Target, a heavy-metal-associated domain-containing protein from Bacteroidota (possibly a single domain of it): MGFLENNLIPSTHGMVFTINTENEKDRQKVKQILSKMPEVEHVKFNTAVYPNEMSVNTNEVLTVEELQKALIPHRFHALRKTLTGL

Starting antibody Fv: VH: EVQLQQSGPGLVKPSQTLSLTCAISGDSVSNTKHEWNWIRQSPSRGLEWLGRTFYWLRWWNDYAVSVKSRITINPDTSKNQFSLQLNSVTPEDTAVYYCARLSLQRTPDTSYFAMDVWGQGTMVTVSS VL: QAVVTQPASVSGSPGQSITISCTGTSSDVFDYDYVSWYQQHPGKAPKLIIYEVSKRASGISYRFSGSKSGNTASLTISGLQAEDEANYYCSSTPGESSFGGGTKVTVL

The two are predicted to dock like this:
Amino acid sequence: MGFLENNLIPSTHGMVFTINTENEKDRQKVKQILSKMPEVEHVKFNTAVYPNEMSVNTNEVLTVEELQKALIPHRFHALRKTLTGL
Amino acid sequence: EVQLQQSGPGLVKPSQTLSLTCAISGDSVSNTKHEWNWIRQSPSRGLEWLGRTFYWLRWWNDYAVSVKSRITINPDTSKNQFSLQLNSVTPEDTAVYYCARLSLQRTPDTSYFAMDVWGQGTMVTVSS
Amino acid sequence: QAVVTQPASVSGSPGQSITISCTGTSSDVFDYDYVSWYQQHPGKAPKLIIYEVSKRASGISYRFSGSKSGNTASLTISGLQAEDEANYYCSSTPGESSFGGGTKVTVL
Repeated sequence: MGFLENNLIPSTHGMVFTINTENEKDRQKVKQILSKMPEVEHVKFNTAVYPNEMSVNTNEVLTVEELQKALIPHRFHALRKTLTGL
Repeated sequence: EVQLQQSGPGLVKPSQTLSLTCAISGDSVSNTKHEWNWIRQSPSRGLEWLGRTFYWLRWWNDYAVSVKSRITINPDTSKNQFSLQLNSVTPEDTAVYYCARLSLQRTPDTSYFAMDVWGQGTMVTVSS
Repeated sequence: QAVVTQPASVSGSPGQSITISCTGTSSDVFDYDYVSWYQQHPGKAPKLIIYEVSKRASGISYRFSGSKSGNTASLTISGLQAEDEANYYCSSTPGESSFGGGTKVTVL
């Protein structure tokens, strides 16, 4: 809805997504796809949970839609994880 | 085995809504490893992908840019089917319409990243 | 328009081998192995014959083979038979504009 919900902004923590990766080959493929995007700095995964979580750090503003469009042809679906109060 | 059975009217008047249904047997429309597509074919354009619906955590849709403003694809889990609605049709929408399953599984009974099951096709003519 | 191109027609005599090309319009079209081929006889729905570049769908004759080299995918039909006369479509990564324009195979 708002700018921050629809855009990855450079930050120390990155933006966290739920993603449908199921094995290391999937995760390496996602890293490969996203590394072609000049705005993407690095990609990390939390595989201790299912569905897996992916953290994306950027060096420029990148829309969530652009990130999703890079992944969708390969049938990887990234859903922004909503943070709840701790 | 897995079969897709199409239904819907074959004649639609210009400016009206084209509405088709694809019934699934042997699989579930909510199967997270499969995607449910509509494709059309005319003599002048060959095969043209229109869009898909699929389930992962929630329902998702993806539509061809050429029809995005006019198309809706809806799943119906209770009837195990999915539908196509194309609004404001013109004679250029005259085609044979197919539903098809895209499989994302590698099993002996599936074909990975391919339209491995097709409906029989529905000839739709848009004419006054 | 389509991200791949195919010849409009290919012909051959019974028993010969023919090859249908499917060339990407840009160099990255075939970076991944999501190539499929479909056979369509007149009045019938398309039928999957090859997926993942070179794998035959269930029940498909070994006379059909697929390959990819650089920015071109190829379908080869060996031992050409009358029933192979049909239209053949390649597809890149499934989605908008992924289907080629089709190739009509004529058996002489």

The starting site centred on Arg75, in a loop of the target. It formed a salt bridge with VH Glu35, lay against VH Arg52, VH Leu104 and VH Phe113, and hydrogen-bonded to the backbone of VL Pro94. CDR-H2 covered the target's strand residues Thr18, Ile19, His77 and Leu79, while CDR-L1 reached Lys29 on a helix.

All structures and binding changes described here were computed, and none was measured. Numbering is sequential along each chain rather than by an antibody scheme, and residues without a VH or VL label are the target's. Each variant was made from, and compared with, the best design so far, called the baseline.

The first variant combined VH K33Y/L102I with VL D31E. VH Leu102, in CDR-H3, grazed Arg75, and the other two residues had no lasting target contact. Predicted binding was greatly reduced, and no reliable pose emerged. The old contacts do not explain so large a loss, though the edits may have disturbed the shape of the binding loops.

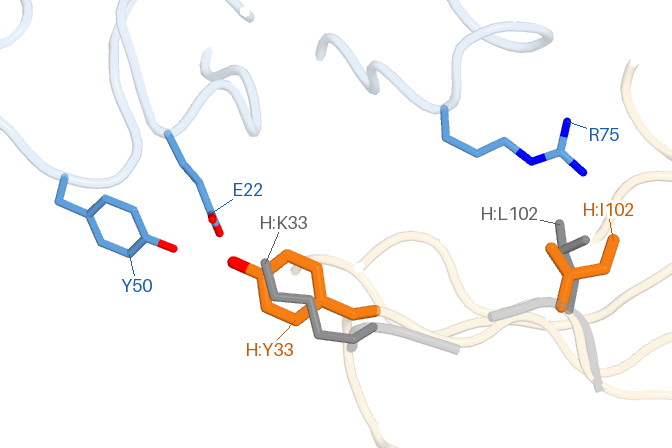
VH K33Y/L102I overlaid on the earlier pose near Glu22, Tyr50 and Arg75, with old side chains in gray, new ones in orange and target residues in blue. These views use one predicted model apiece and draw its polar contacts as dashes; a bond that most other predictions lack is treated as absent in the text.

VH W60N/L102I changed a CDR-H2 tryptophan that brushed Leu79, along with the same leucine beside Arg75. Computed binding went down, and the complex could not be modelled with confidence. Losing a broad aromatic surface could have been responsible, as could the branching of isoleucine next to the backbone. Neither edit was tested alone.

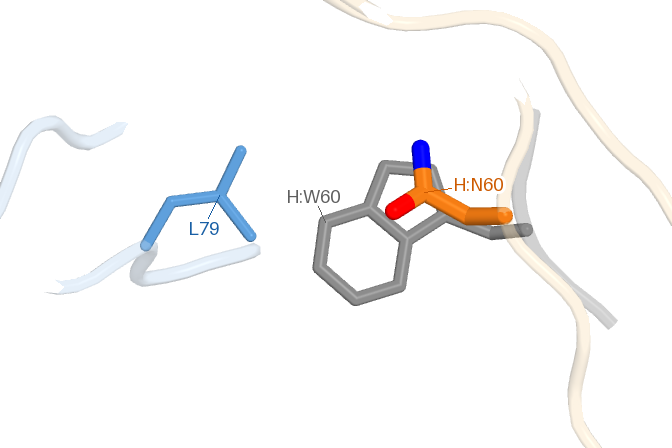
VH W60N beside target Leu79.

VH F54Y added a hydroxyl to the CDR-H2 ring that rested on His77. This was predicted to weaken binding. The tyrosine nevertheless kept the packing and hydrogen-bonded to His77, while VH Trp56 reached Leu79 and VL Tyr34 bonded to His74. The contacts alone do not explain the loss. Perhaps the larger ring system crowded this spot, or the new bond did not repay the cost of taking the hydroxyl out of water.

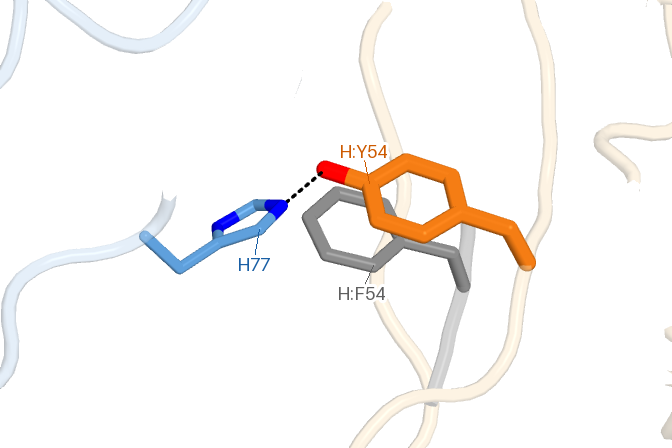
VH F54Y beside target His77.

In CDR-L1, VL Y32K/Y34F replaced two tyrosines. The first lay against Lys29 and His74, and the second had no steady partner. Computed binding fell sharply, leaving no trustworthy pose. Changing both neighbours at once may have altered how the loop met the target, but the loss cannot be assigned to either.

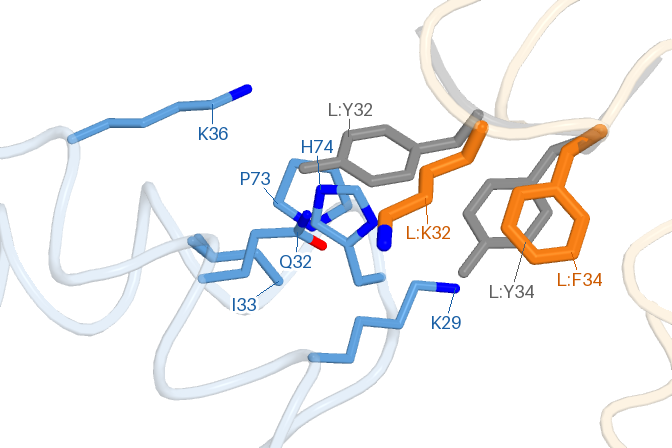
VL Y32K/Y34F overlaid on the earlier pose, with target Lys29, Gln32, Ile33, Lys36, Pro73 and His74.

The next variant joined VH T32S/R58Q to VL T93L. VH Thr32 had no regular contact, VH Arg58 leaned on Leu79, and VL Thr93 just reached Pro73. Predicted binding was improved, and this became the baseline. The glutamine kept the Leu79 contact, the leucine lightly touched Pro73 and His74, and the serine stayed unengaged. Elsewhere, VH Arg52 gained a hydrogen bond to His77 and VH Trp60 settled against Ile72. Removing a charge beside hydrophobic Leu79 may have helped CDR-H2 seat, although the three edits were not separated.

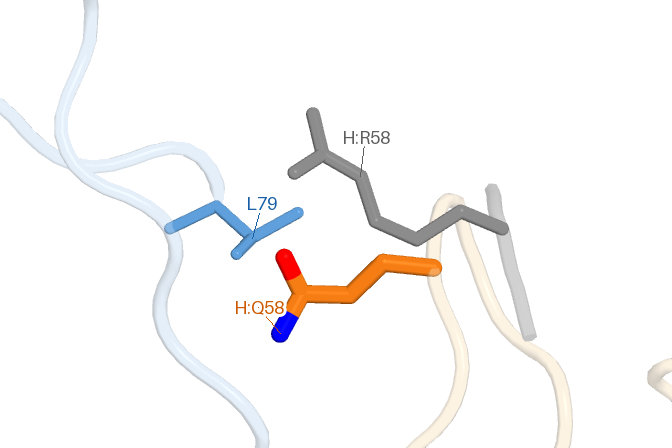
VH R58Q beside target Leu79.

VH W56F/F113Y altered two aromatic contacts. The CDR-H2 tryptophan spanned Thr18, Ile19, Asn20, Pro51 and His77, and the CDR-H3 phenylalanine lay against Arg75. The pair was expected to reduce affinity. VH Phe56 no longer reached Thr18, VH Tyr113 held no steady contact, and the pose shifted. VH Arg106 picked up Asn20, Asp26 and Phe76, but VH Arg52 lost its bond to His77 and VH Trp60 left Gln68 and Ala78. The lost packing probably outweighed the gains.

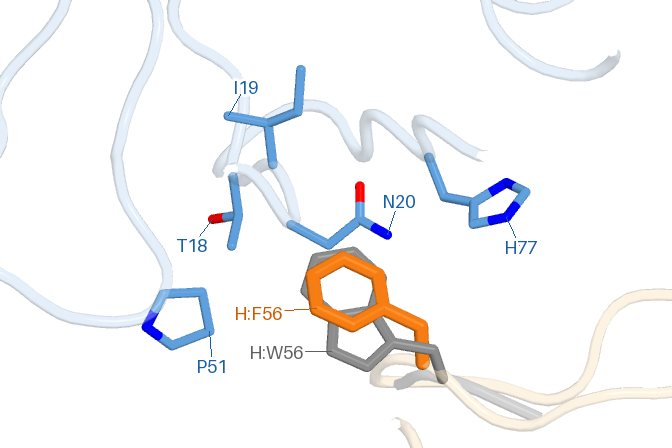
VH W56F with target Thr18, Ile19, Asn20, Pro51 and His77.

VH T110G removed a CDR-H3 side chain that made no persistent contact with the target. Predicted binding was reduced. Glycine made no contact either, and VH Trp60 lost its packing against Ala78. Because glycine allows many more backbone conformations, a looser loop is a plausible cause.

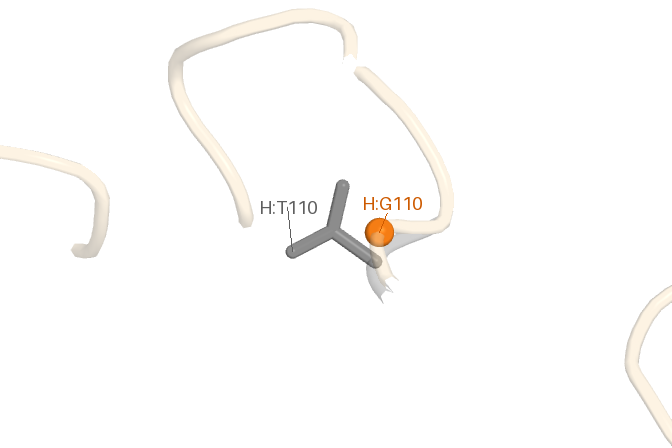
VH T110G, with no target residue near enough to draw.

VL D31E/D33P/P94A spanned CDR-L1 and CDR-L3. In the baseline, VL Asp31 grazed Lys29, VL Asp33 formed a salt bridge with Lys25, and the backbone of VL Pro94 bonded to Arg75. The variant was predicted to weaken binding severely, and its pose was uncertain. Proline at VL position 33 would both remove the charge pair and constrain the backbone, which makes it a reasonable but unproven suspect.

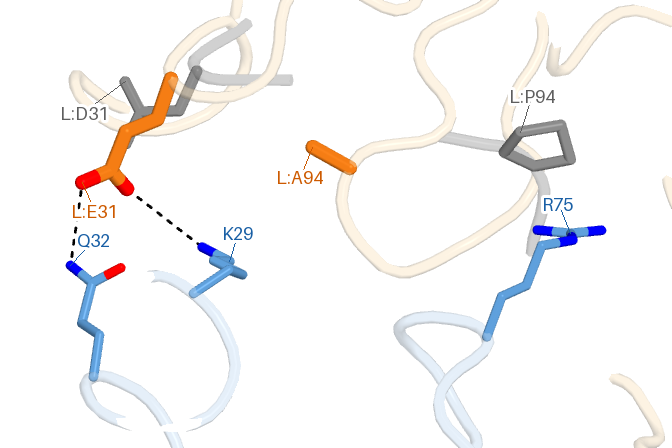
VL D31E/P94A with target Lys29, Gln32 and Arg75.

VH A114R with VL P94D changed a CDR-H3 alanine that had no stable contact, together with the proline whose backbone bonded to Arg75. Computed binding went up, and both edits were carried forward. In a shifted pose, VL Asp94 formed a salt bridge with Lys29 and both packed against and hydrogen-bonded to His74. VH Arg106 now bonded to the Asn20 backbone, lay against Glu22 and paired with Asp26. A close approach between VH Lys68 and target Lys69 disappeared, as did the contacts of VH Arg52 with His77 (a hydrogen bond) and VH Trp60 with Ala78. Better charge matching along the helix is a likely explanation, although VH Arg114, itself without a steady contact, may have contributed indirectly.

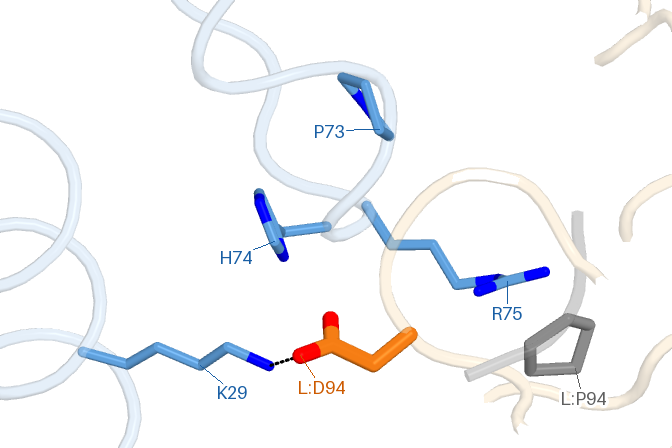
VL P94D with target Lys29, Pro73, His74 and Arg75, the old binder overlaid on the new pose.

VH L57A with VL D31Q shortened a leucine that sat against Leu79 and neutralised an aspartate that by then had no steady partner. Predicted binding was reduced. The alanine only skimmed Leu79, while the glutamine made a hydrogen bond to Gln32. The new polar contact apparently did not make up for the lost hydrophobic packing.

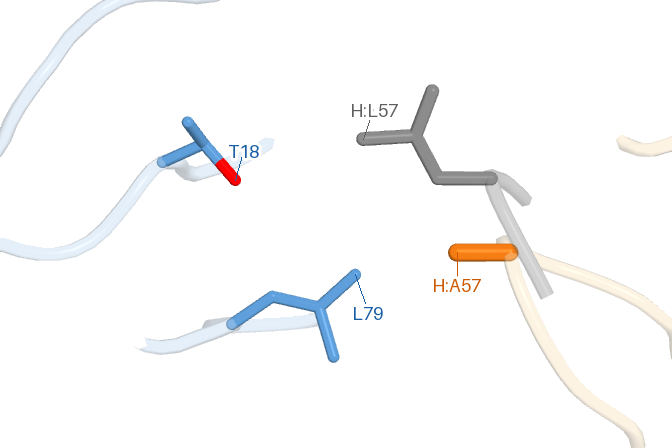
VH L57A with target Thr18 and Leu79.

VH S111A took away the CDR-H3 hydroxyl at a position hydrogen-bonded to Asn23 and Asp26. The edit was expected to reduce affinity. Alanine held no contact, and nearby bonds went too, from VH Thr110 to Asn23 and from VH Arg106 to Asn20, as well as the one from VH Arg52 to Ile72. New contacts around His74 did not compensate. The serine probably helped anchor the loop on this polar patch.

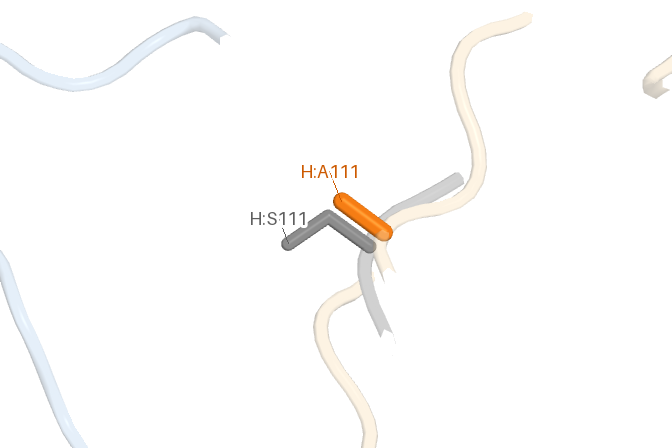
VH S111A, the old binder overlaid on the new pose, with no target residue near enough to draw.

VH F54T put a small, branched residue in place of the ring that rested on His77. It was predicted to strengthen binding and entered the baseline. Threonine made only glancing contact with His77, and nothing new appeared elsewhere, so added contacts do not account for the gain. Taken with the tyrosine variant, this suggests that an aromatic ring was more bulk than the position comfortably held.

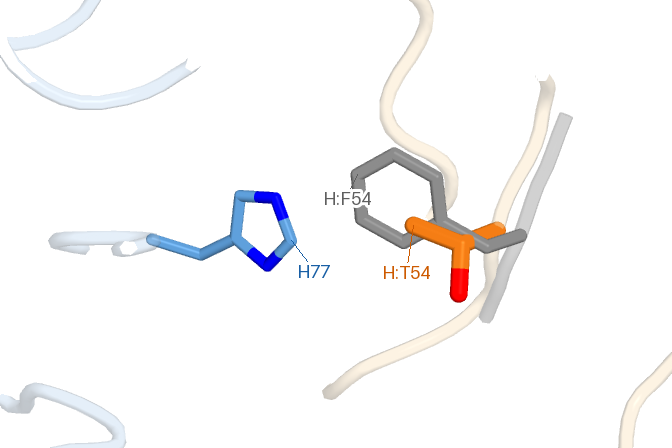
VH F54T beside target His77.

Next came VH T54A with VL Y32K/S97R. The threonine brushed His77, the tyrosine lay against Lys29, and the CDR-L3 serine hydrogen-bonded to Arg75. Predicted binding was essentially unchanged, so the baseline stayed. VH Ala54 lost touch with the target, while VL Lys32 still packed against Lys29. VL Arg97 lay on Pro73 and bonded to its backbone but brought positive charge near Arg75. VH Arg52 moved away from that arginine's charge and bonded to His77, and VH Leu102 packed against Arg75. Gains and losses may have cancelled. Lysine at VL position 32 was tolerated in this setting, which cautions against blaming it alone for the VL Y32K/Y34F result.

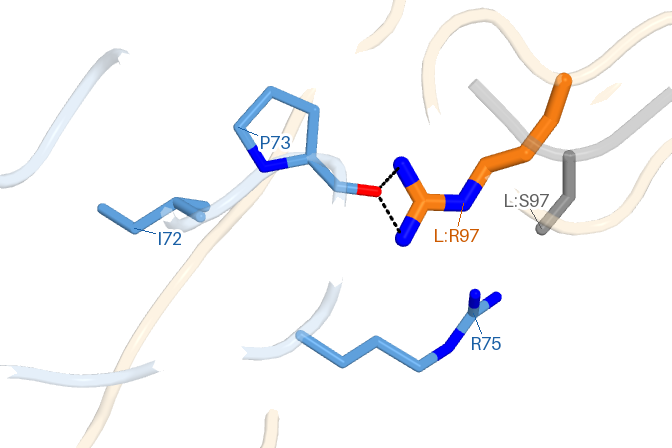
VL S97R with target Ile72, Pro73 and Arg75.

VL Y34Q replaced a CDR-L1 tyrosine that only just reached Lys29. Computed binding stayed about level, and the edit was not kept. Glutamine had no steady contact, while VH Leu104 came to rest against Arg75. The ring seems to have contributed little in this pose.

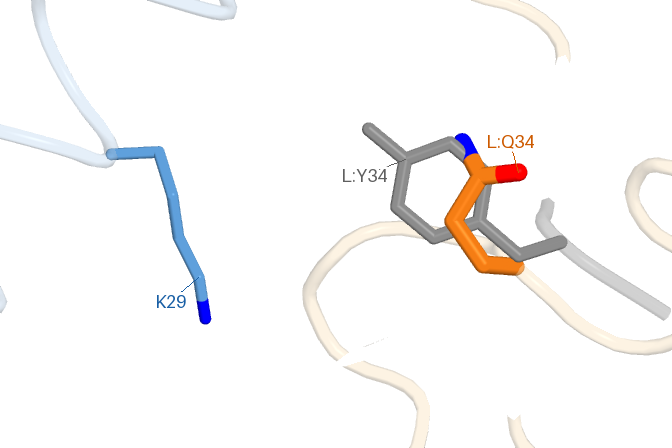
VL Y34Q beside target Lys29.

VL Y32E placed an acid where the tyrosine had lain against Lys29. Affinity was expected to remain much the same, and the baseline was retained. The glutamate did form a salt bridge with Lys29. Charged groups give up favourable hydration when they pair, so the bridge may have been worth no more than the packing it replaced.

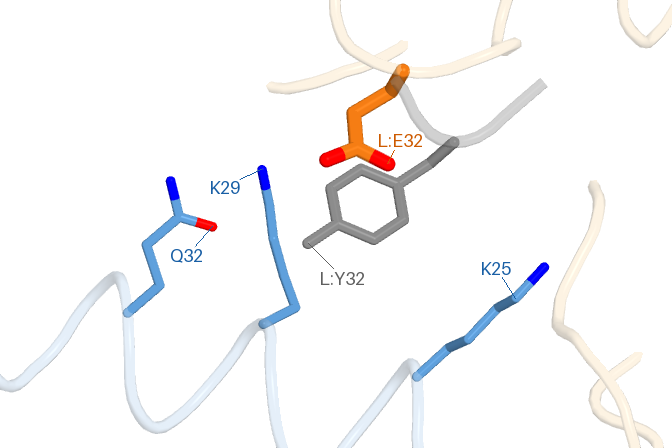
VL Y32E with target Lys25, Lys29 and Gln32.

VH T54I with VL Y32T revisited the light contact with His77 and the packing against Lys29. Predicted binding showed no clear change, and neither edit was adopted. The isoleucine grazed His77, the threonine grazed Lys29, and VH Leu104 gained packing against Arg75. Unless the edits offset each other, neither position appeared to need close contact.

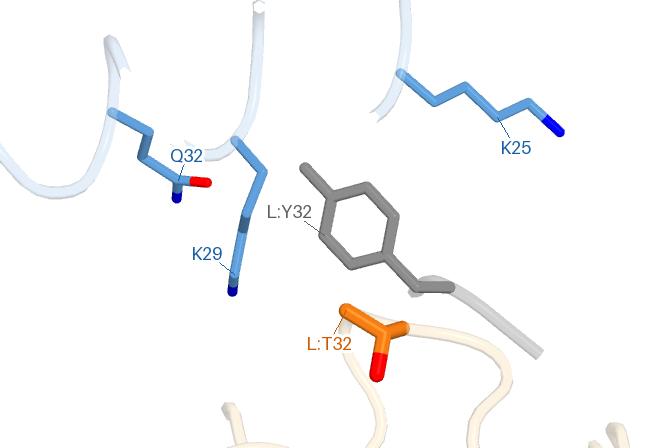
VL Y32T with target Lys25, Lys29 and Gln32.

VH R52D/W60F with VL L93V changed residues around the target's central loop. VH Arg52 bonded to the Ile72 backbone while sitting near the like charge of Arg75. VH Trp60 covered Gln68, Ile72, His77, Ala78 and Leu79, and the backbone of VL Leu93 bonded to Arg75. Computed binding dropped steeply, with no dependable pose. Although aspartate complements Arg75 in charge, it lacks arginine's reach and hydrogen-bond donors, and phenylalanine covers less surface than tryptophan. Either loss could have mattered, as could the valine.

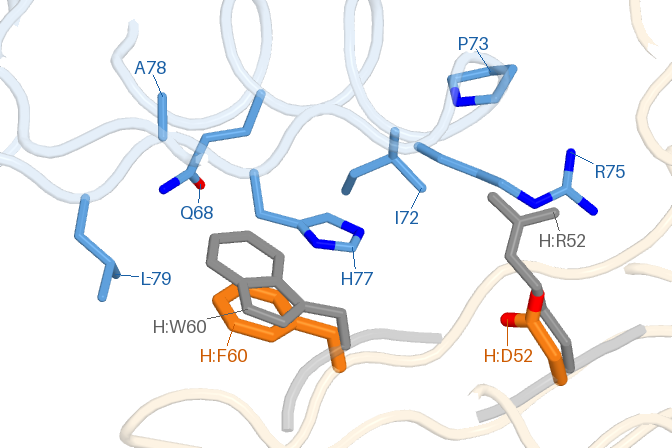
VH R52D/W60F overlaid on the earlier pose, with target Gln68, Ile72, Pro73, Arg75, His77, Ala78 and Leu79.

VH W56H/S111L/F113W replaced the tryptophan spanning Thr18, Ile19, Asn20, Pro51 and His77, the serine bonded to Asn23 and Asp26, and the phenylalanine against Arg75. Together they were predicted to weaken binding. Histidine kept only Asn20 and His77, leucine traded the hydrogen bonds for packing against Lys25, and the new tryptophan stayed on Arg75. VH Gln58 and VH Trp60 both lost Leu79, though other VH residues gained contacts with Thr18, Arg75 and His77. Reduced strand coverage and the missing hydroxyl are likely causes, consistent with the earlier edits at these positions.

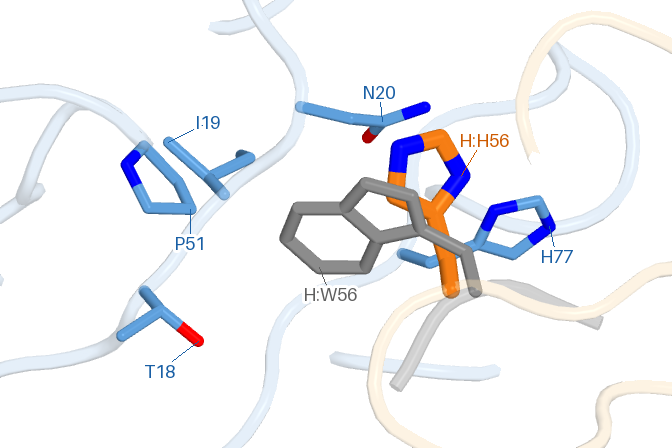
VH W56H with target Thr18, Ile19, Asn20, Pro51 and His77.

The best design carried VH T32S/F54T/R58Q/A114R and VL T93L/P94D. Its predicted binding was greatly improved over the start, and its interface was modelled with confidence.

Final Fv: VH: EVQLQQSGPGLVKPSQTLSLTCAISGDSVSNSKHEWNWIRQSPSRGLEWLGRTTYWLQWWNDYAVSVKSRITINPDTSKNQFSLQLNSVTPEDTAVYYCARLSLQRTPDTSYFRMDVWGQGTMVTVSS VL: QAVVTQPASVSGSPGQSITISCTGTSSDVFDYDYVSWYQQHPGKAPKLIIYEVSKRASGISYRFSGSKSGNTASLTISGLQAEDEANYYCSSLDGESSFGGGTKVTVL

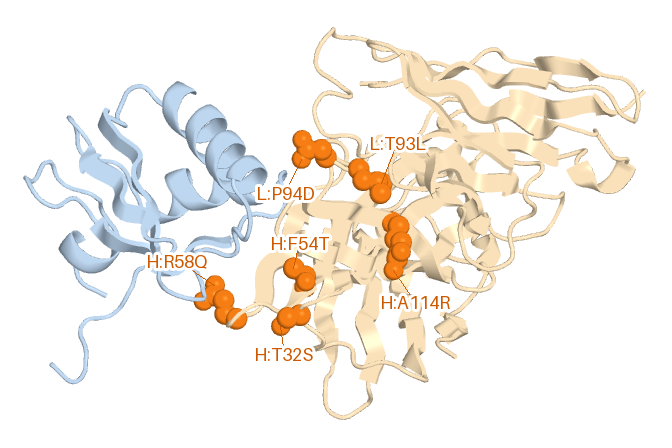
The whole final complex, with the target in pale blue, the binder in pale orange and side chains that differ from the start as orange spheres.

Against this target, the predictions favoured broad hydrophobic cover of the strands and neighbouring Ile72, supplied by VH Trp56, VH Leu57 and VH Trp60, with a smaller, non-aromatic residue such as threonine at VH position 54. In the preferred design, Arg75 was held by an acid at VH position 35, a phenylalanine at VH position 113 and hydrogen bonds from CDR-L3, while VH Arg52 bonded to the Ile72 backbone. The polar patch around the helix suited matched partners: VH Ser111 for Asn23 and Asp26, VH Arg106 for Asp26, and VL Asp94 for Lys29. Among these preferences, single edits isolated only those at VH positions 54 and 111; the rest were inferred from combined edits or modelled contacts.

VL positions 32 and 34 each tolerated substitution in the final pose. The predictions went against variants that shrank the CDR-H2 tryptophans or leucine, removed the VH Ser111 hydroxyl, or put glycine at VH position 110, and an extra hydrogen bond or salt bridge was not by itself enough to raise computed binding.